# Mutating an antibody Fv against ribosomal protein uL22c

The target was large ribosomal subunit protein uL22c: MWLKKKKREVRALGRHISLSADKARRVINQIRGRSYEETLMILELMPYRACYPILKLVYSAAANASSNMGSDEANLLISKAEVNEGTSVKKFKPRARGRSYAIKRTTCHIIIVVKDTSLDEYEEIDFFKKPR

The starting Fv, with heavy (H:) and light (L:) chains each numbered sequentially and target residues left unprefixed, was: VH: QVQLTESGPGLVAPSQSLSITCTVSGFSLTDYFIHWVRQPPGKGLEWLVVISHRGRKLYNSALKSRLSISKDNSKSQVFLKMNSLQTDDTAMYYCARGRTLDYWGQGTTLTVSS VL: DIELTQSPATLSVTPGDSVSLSCRASQSVLENLHWYQQKSHESPRLLIKYATTLESGIPSRFSGSGSGTDFTLSINSVETEDFGMYFCQQADGYNWTFGGGTKLEIK

A model of the two together, with the target as the first chain:
Amino acid sequence: MWLKKKKREVRALGRHISLSADKARRVINQIRGRSYEETLMILELMPYRACYPILKLVYSAAANASSNMGSDEANLLISKAEVNEGTSVKKFKPRARGRSYAIKRTTCHIIIVVKDTSLDEYEEIDFFKKPR
Amino acid sequence: QVQLTESGPGLVAPSQSLSITCTVSGFSLTDYFIHWVRQPPGKGLEWLVVISHRGRKLYNSALKSRLSISKDNSKSQVFLKMNSLQTDDTAMYYCARGRTLDYWGQGTTLTVSS
Amino acid sequence: DIELTQSPATLSVTPGDSVSLSCRASQSVLENLHWYQQKSHESPRLLIKYATTLESGIPSRFSGSGSGTDFTLSINSVETEDFGMYFCQQADGYNWTFGGGTKLEIK
């Protein structure tokens, strides 16, 4: 009987976040590969504004994992965390005497994937499989 | 006035467990992080663990299997336990407050010796 | 782990001298670097937070500079109460780490 690793992953996508990709990557690189509990603690500890929108995505991914797969938070880890540069968004702010000034706001897109590690106990054993 | 005070056993045999307490005053544990940091005699500082105002925990990865931290907000106390003590765990143990370690206790000495 | 290398290990000076202590990080910690003083038989005391911000109650002769990987603590006109150990600490990585320290001693 062949056992395969079941993919129990859930993603959360944040589009058009008002945050530069570089600032987001600073935080994302700290949480990639960590458990859900450690991730939440790191996001509380780090002094960056980027932590709040990333924390919301982590919460969303974990909530979906619980809802869709019945996952326990204790078994979750951040299996992927990626940041892509978004388009700049123009915003117009009022100024004196009815005039407006354009300002550019840098945006990014953030992908958080959580994985339920309780399924890692079911590995396929294949004598011809090369290690990777 | 902000104060942190460590208390512990002083002398412990190898393979036993450490239990030390940080008692705080002048602030609430529901508002601040608390860290444990140790300093072997004549050596530098080593960060051990943090507990957040919400009770979340983050451990030094090299020591994670031997450490546990907890707190009692109503008693204004934070507890550190370290298992499987060895002689190189001999150090001054400090608790310290916040994201920037702005207040430190005076420390409690642990000696691990037969 | 982010390694912090402090130099020099020992700095011998006369009161009234101005000195600079170096801390170098193995990777960028941005401005998330703090400086502590530890006198003999005392607990560490926070001096500078976030590389450049003087902690309340610390004399203005202390200052911090740098960002990224290279940081400096400066003491303008060292006083006799300034002798002791100085540590840098990074708060950017997962495991917080301290430098090995610089001993400031009387010549």

All structures, and all verdicts on whether a mutation helped, hurt or maintained binding, came from computation rather than experiment.

## Step 1: L:Asp92 to Glu

Lengthening L:Asp92 to Glu in CDR-L3 was favored by the calculation, and this design became the template. The aspartate had formed a salt bridge with Arg26 and a hydrogen bond with Tyr48. Glutamate gave up the salt bridge but kept the hydrogen bond and also lay against Tyr48, a fit that its extra methylene may have allowed.

Other contacts shifted too, so the gain need not have been purely local. The H:Lys57 backbone gained a hydrogen bond to Glu37, while those from L:Asn32 to Tyr48 and from the L:Tyr94 backbone to Gln30 disappeared.

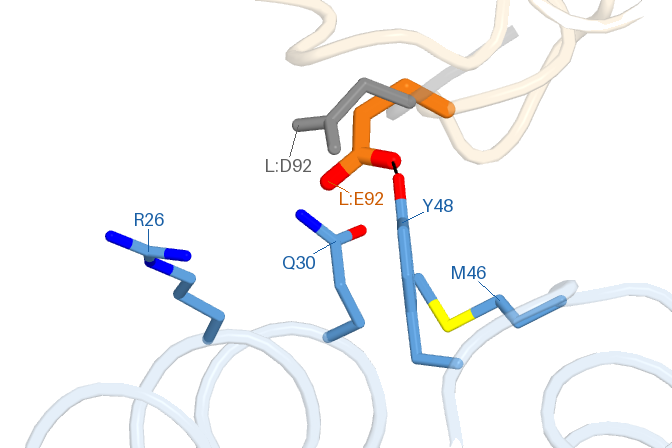
L:Asp92 to Glu is shown with Arg26, Gln30, Met46 and Tyr48, with the old side chain gray, the new one orange and target residues blue. Here and below, any dashes link polar atoms that lie close in one sampled model; the text counts only contacts that most of the models share.

## Step 2: L:Leu30 to Tyr and L:Gly93 to Ile

Changing L:Leu30 to Tyr and L:Gly93 to Ile raised the predicted affinity, and both mutations were carried forward. In CDR-L1, leucine had touched Arg26 and Tyr48, whereas tyrosine rested against Arg26 alone. In CDR-L3, glycine had made no lasting contact, and isoleucine now reached Gln30 on a target helix. Meanwhile, L:Tyr94 lost its hold on Glu38. Covering more of the target with a nonpolar side chain was a plausible benefit, but neither mutation could be credited separately.

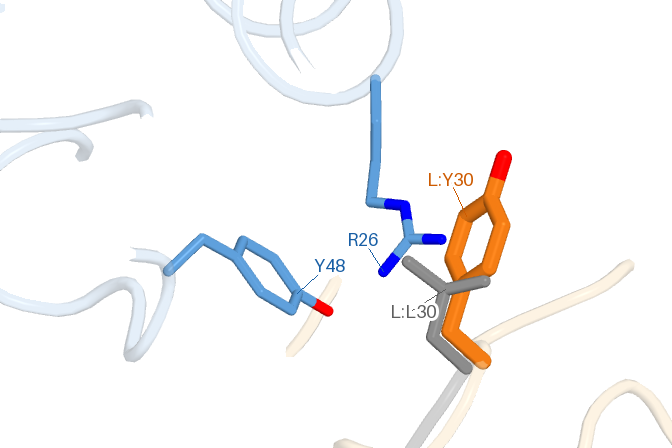
L:Leu30 to Tyr is shown with Arg26 and Tyr48.

## Step 3: H:Lys57 to Ser and L:Tyr50 to Phe

With H:Lys57 changed to Ser and L:Tyr50 to Phe, the design ranked about level with the template, which was kept. Serine in CDR-H2 lost the backbone hydrogen bond to Glu37 and only grazed Met41. Phenylalanine in CDR-L2 lay against Pro47 just as tyrosine had, suggesting that the ring mattered more than its hydroxyl. New polar contacts, including H:Ser52 with Glu44 and L:Glu31 with Arg26, may have offset the lost bond.

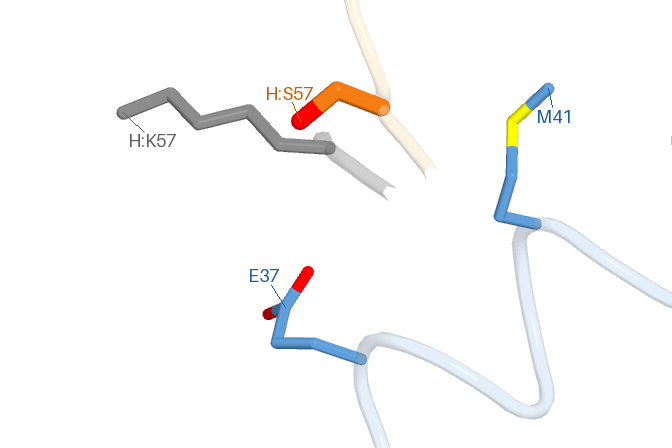
H:Lys57 to Ser is shown with Glu37 and Met41.

## Step 4: L:Ala91 to Ser

The predicted effect of L:Ala91 to Ser was negative, so alanine stayed. Neither residue at this CDR-L3 position made steady contact with the target, and L:Asn32 even regained its hydrogen bond to Tyr48. The contacts therefore did not explain the result, although a hydroxyl might have unsettled the loop itself.

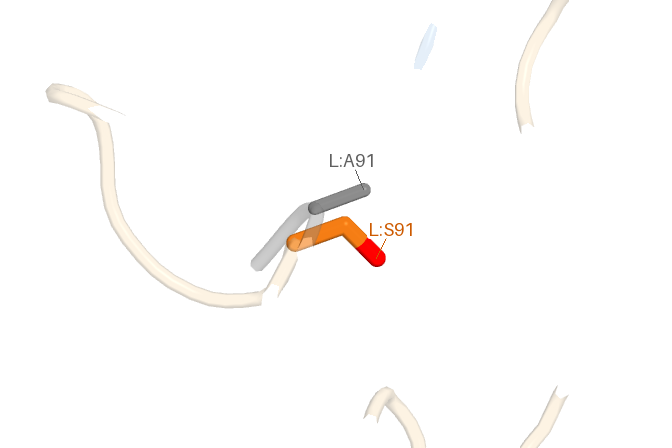
L:Ala91 to Ser is shown, with no target residue near enough to be drawn.

## Step 5: L:Glu92 to His and L:Tyr94 to Glu

Mutating L:Glu92 to His and L:Tyr94 to Glu was strongly disfavored by the calculation, and neither was retained. Histidine preserved both the hydrogen bond and the packing with Tyr48. At L:94 in CDR-L3, the tyrosine that had leaned against Arg34 gave way to a glutamate that formed a salt bridge with it. L:Glu31 also paired with Arg26, while H:Lys57 lost its bond to Glu37.

Charged groups must shed water to pair, so a new salt bridge may not repay the loss of an aromatic surface. The histidine could also have contributed to the decline.

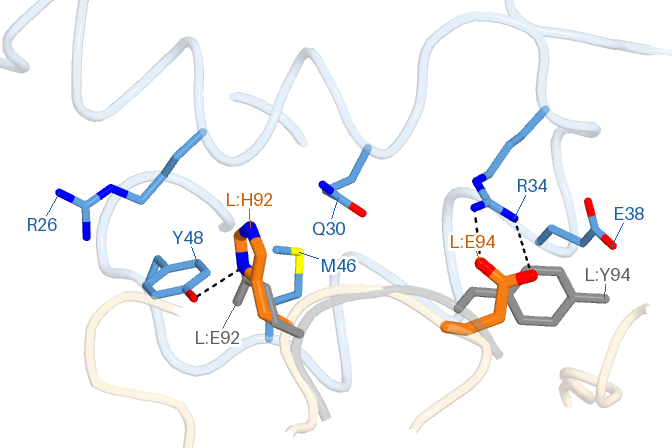
L:Glu92 to His and L:Tyr94 to Glu are shown with Arg26, Gln30, Arg34, Glu38, Met46 and Tyr48.

## Step 6: H:Phe33 to Leu and L:Tyr94 to Arg

Predicted affinity was much lower when H:Phe33 became Leu and L:Tyr94 became Arg, so the template stood. The phenylalanine in CDR-H1 had covered Glu44 and Leu45 on a target helix, but leucine reached only Leu45. Arginine at L:94 formed a salt bridge with Glu38 while bringing its positive charge close to Arg34. H:Lys57 again lost its bond to Glu37. Reduced packing and charge repulsion were both plausible costs, and polar contacts gained elsewhere did not rescue the design.

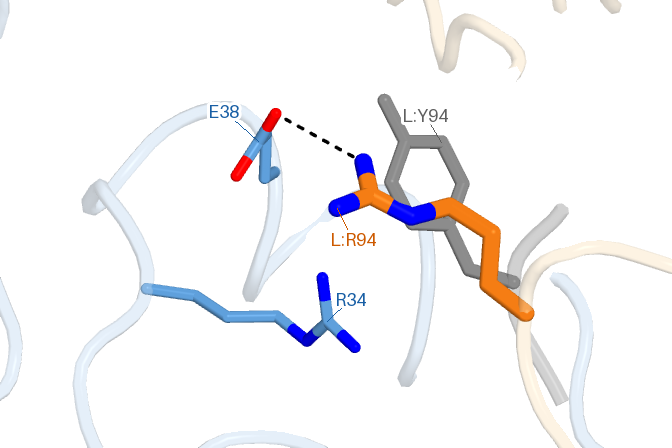
L:Tyr94 to Arg is shown with Arg34 and Glu38.

## Step 7: H:Phe33 to Val and L:Tyr94 to Gly

The pairing of H:Phe33 to Val with L:Tyr94 to Gly ranked worse and was dropped. Valine kept Leu45 but lost Glu44, and glycine merely brushed Gln30 and Arg34. Although both rings were gone, the decline was smaller than in steps 5 and 6. This hinted that a charge at L:94 might cost more than an absent side chain, though the accompanying mutations differed each time.

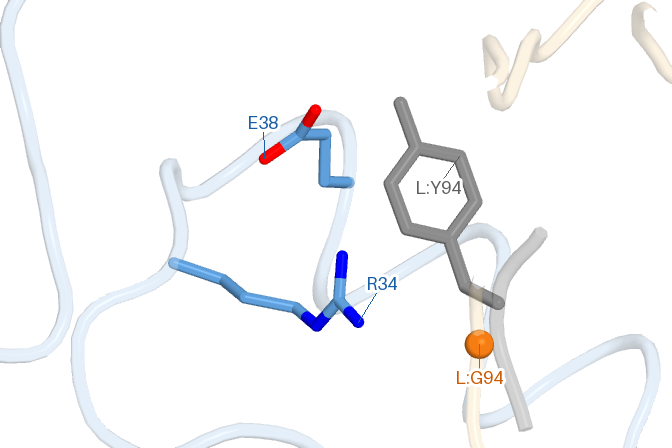
L:Tyr94 to Gly is shown with Arg34 and Glu38.

## Step 8: H:Arg99 to Lys and L:Trp96 to Thr

Together, H:Arg99 to Lys and L:Trp96 to Thr had a positive predicted effect and gave the new template. Lysine in CDR-H3 did what arginine had done, hydrogen bonding to the Glu44 backbone and lying against Leu45. Both side chains offer a donor at the end of a hydrocarbon stem, which suits that arrangement.

The tryptophan in CDR-L3 had also touched Leu45, whereas threonine made no lasting target contact. Losing a contact did not explain the gain. Relief of crowding around Leu45 was one possibility, but the two mutations were not tested apart.

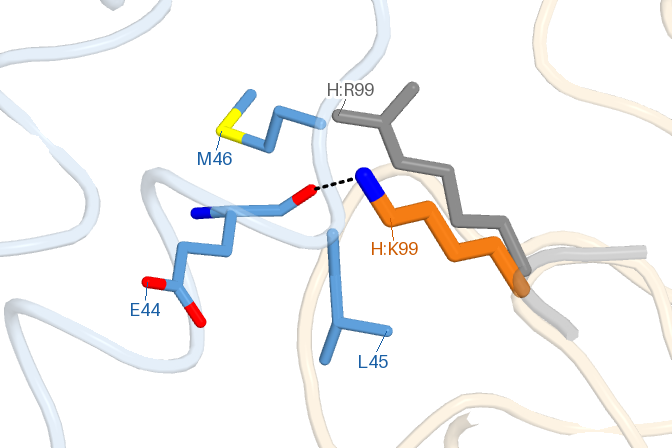
H:Arg99 to Lys is shown with Glu44, Leu45 and Met46.

## Step 9: H:His53 to Glu and L:Glu31 to Asp

Changing H:His53 to Glu and L:Glu31 to Asp left predicted affinity essentially unchanged, and neither was adopted. The histidine in CDR-H2 had only skimmed Glu44, and glutamate placed a like charge near it. In CDR-L1, the shorter acid traded a faint contact with Arg26 for one with Tyr48. Both positions appeared peripheral, where water could soften any repulsion.

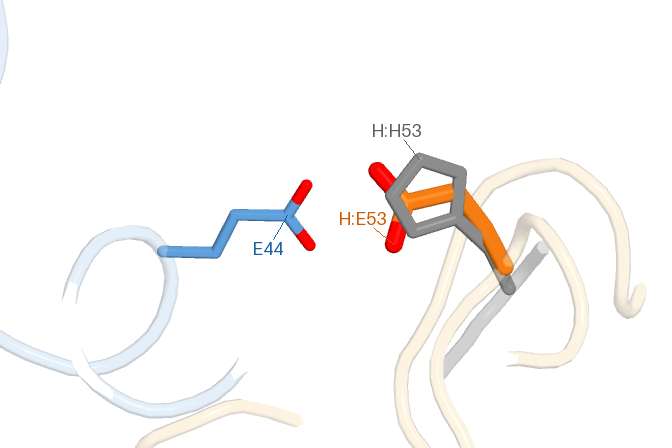
H:His53 to Glu is shown with Glu44.

## Step 10: H:Tyr32 to Gln and H:His53 to Glu

The calculation was indifferent to H:Tyr32 to Gln combined with H:His53 to Glu, so the template remained. Neither tyrosine nor glutamine at H:32 in CDR-H1 engaged the target steadily. H:Glu53 again sat near Glu44 without an evident penalty, supporting the idea that this position was tolerant.

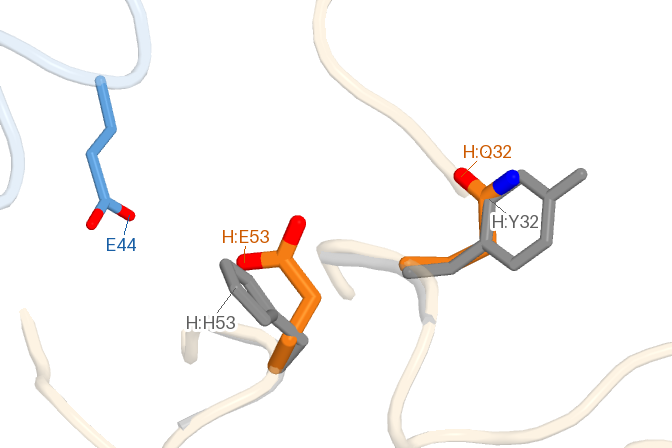
H:Tyr32 to Gln and H:His53 to Glu are shown with Glu44.

## Step 11: L:Glu31 to Asp

On its own, L:Glu31 to Asp had a neutral predicted effect and was not kept. Aspartate formed a salt bridge with Arg26, which glutamate had scarcely reached, and L:Glu92 paired with the same arginine. As in step 1, salt bridges to Arg26 did not track the ranking, perhaps because water satisfied this residue about as well.

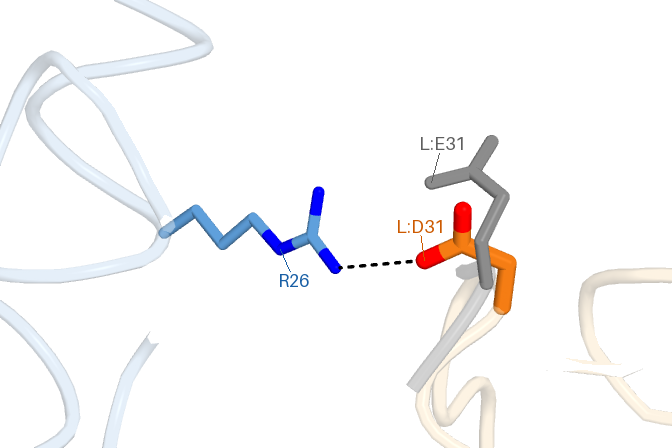
L:Glu31 to Asp is shown with Arg26.

## Step 12: H:Phe33 to Val and L:Ile93 to Thr

The design carrying H:Phe33 to Val and L:Ile93 to Thr ranked far below the template and was set aside. In this template, phenylalanine spanned Met41, Glu44 and Leu45, of which valine retained only Leu45. The smaller, more polar threonine kept just a glancing contact with Gln30. L:Tyr94 also shifted from Leu45 toward Ile42, and H:Lys57 lost its bond to Glu37. Thinner packing at both mutated sites was a likely cause, though their shares were unknown.

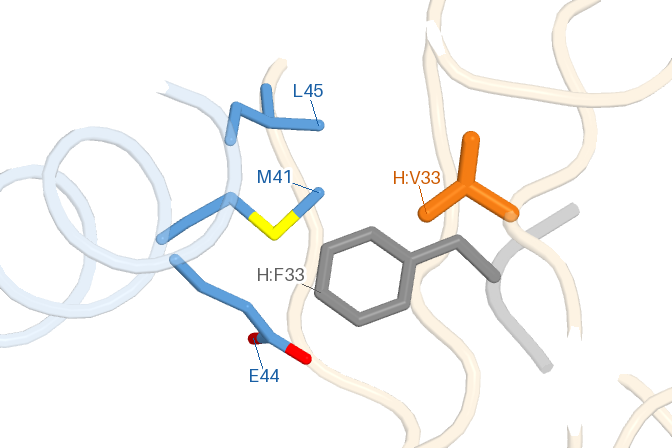
H:Phe33 to Val is shown with Met41, Glu44 and Leu45.

## Step 13: H:Gly55 to Asp and L:Tyr30 to Leu

Introducing H:Gly55 to Asp while reverting L:Tyr30 to Leu made no appreciable difference to the ranking, and the template was kept. Aspartate in CDR-H2, like glycine, sat at the fringe of Glu37. Leucine rested against Tyr48 instead of Arg26, apparently an even exchange. This suggested that L:Ile93 had mattered more in step 2, although no variant isolated it.

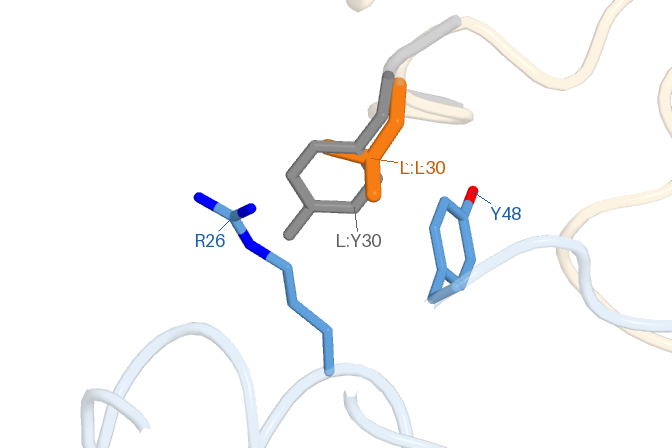
L:Tyr30 to Leu is shown with Arg26 and Tyr48.

## Step 14: H:Phe33 to Ser and H:Lys57 to Pro

Replacing H:Phe33 with Ser and H:Lys57 with Pro sharply lowered predicted affinity, and both were discarded. Serine lost the ring's contacts with Met41, Glu44 and Leu45. Proline, which has no backbone NH and restricts loop shape, lost the hydrogen bond to Glu37 and only brushed Met41. H:Ser52 and H:Arg56 gained polar contacts with Glu44, but these did not compensate. Since the Glu37 bond had been expendable in step 3, the missing ring was the likelier cause, though proline may have added strain.

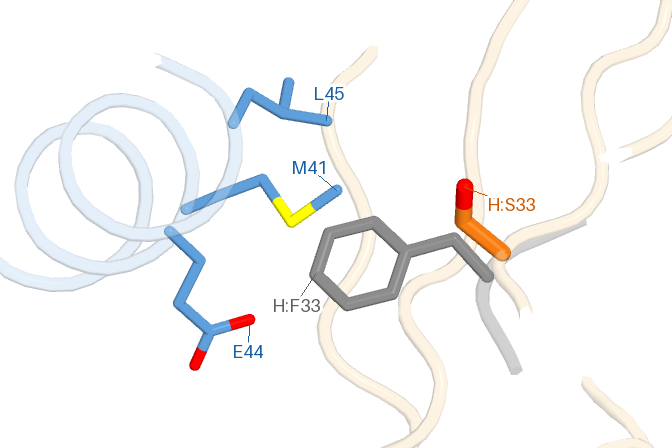
H:Phe33 to Ser is shown with Met41, Glu44 and Leu45.

## The resulting design and what the target favors

The best design came from step 8 and combined H:Arg99 to Lys, L:Leu30 to Tyr, L:Asp92 to Glu, L:Gly93 to Ile and L:Trp96 to Thr. It ranked far better than the start, with a confidently predicted interface.

Its sequence was: VH: QVQLTESGPGLVAPSQSLSITCTVSGFSLTDYFIHWVRQPPGKGLEWLVVISHRGRKLYNSALKSRLSISKDNSKSQVFLKMNSLQTDDTAMYYCARGKTLDYWGQGTTLTVSS VL: DIELTQSPATLSVTPGDSVSLSCRASQSVYENLHWYQQKSHESPRLLIKYATTLESGIPSRFSGSGSGTDFTLSINSVETEDFGMYFCQQAEIYNTTFGGGTKLEIK

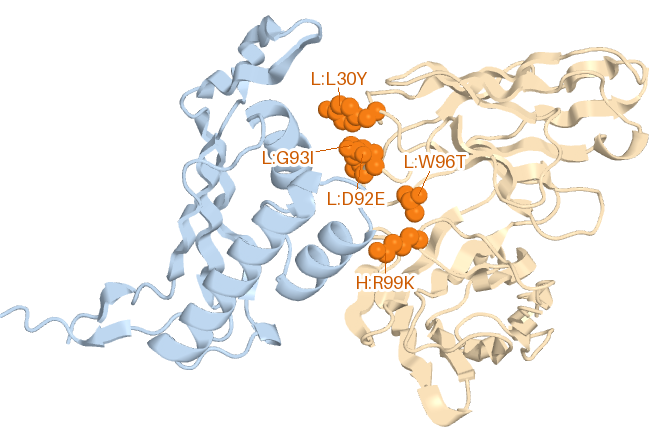
The whole final complex is shown with the target pale blue, the binder pale orange and the side chains that differ from the start as orange spheres.

The predictions favored covering the target's helical patch of Met41, Glu44 and Leu45 with an aromatic ring at H:33, with H:Val50, H:Ser52, H:Arg56 and H:Leu58 surrounding Met41. Lysine at H:99 supplied a donor to the Glu44 backbone and was favored together with a small residue at L:96. Salt bridges from H:Arg56 to Glu73 and from framework H:Lys64 to Glu38 were present but untested.

On the light chain, the calculation favored glutamate at L:92 against Tyr48, and designs with a nonpolar isoleucine at L:93 against Gln30 and tyrosine at L:94 by Arg34 and Leu45. Either aromatic residue tried at L:50 appeared to suit Pro47, and L:30 accepted tyrosine or leucine.

The predictions argued against serine at L:91, a smaller residue at H:33, and a charge or glycine at L:94, although the H:33 and L:94 mutations were always tested in pairs. Extra salt bridges to Arg26 brought no predicted benefit and appeared to be a poor substitute for well-fitted packing.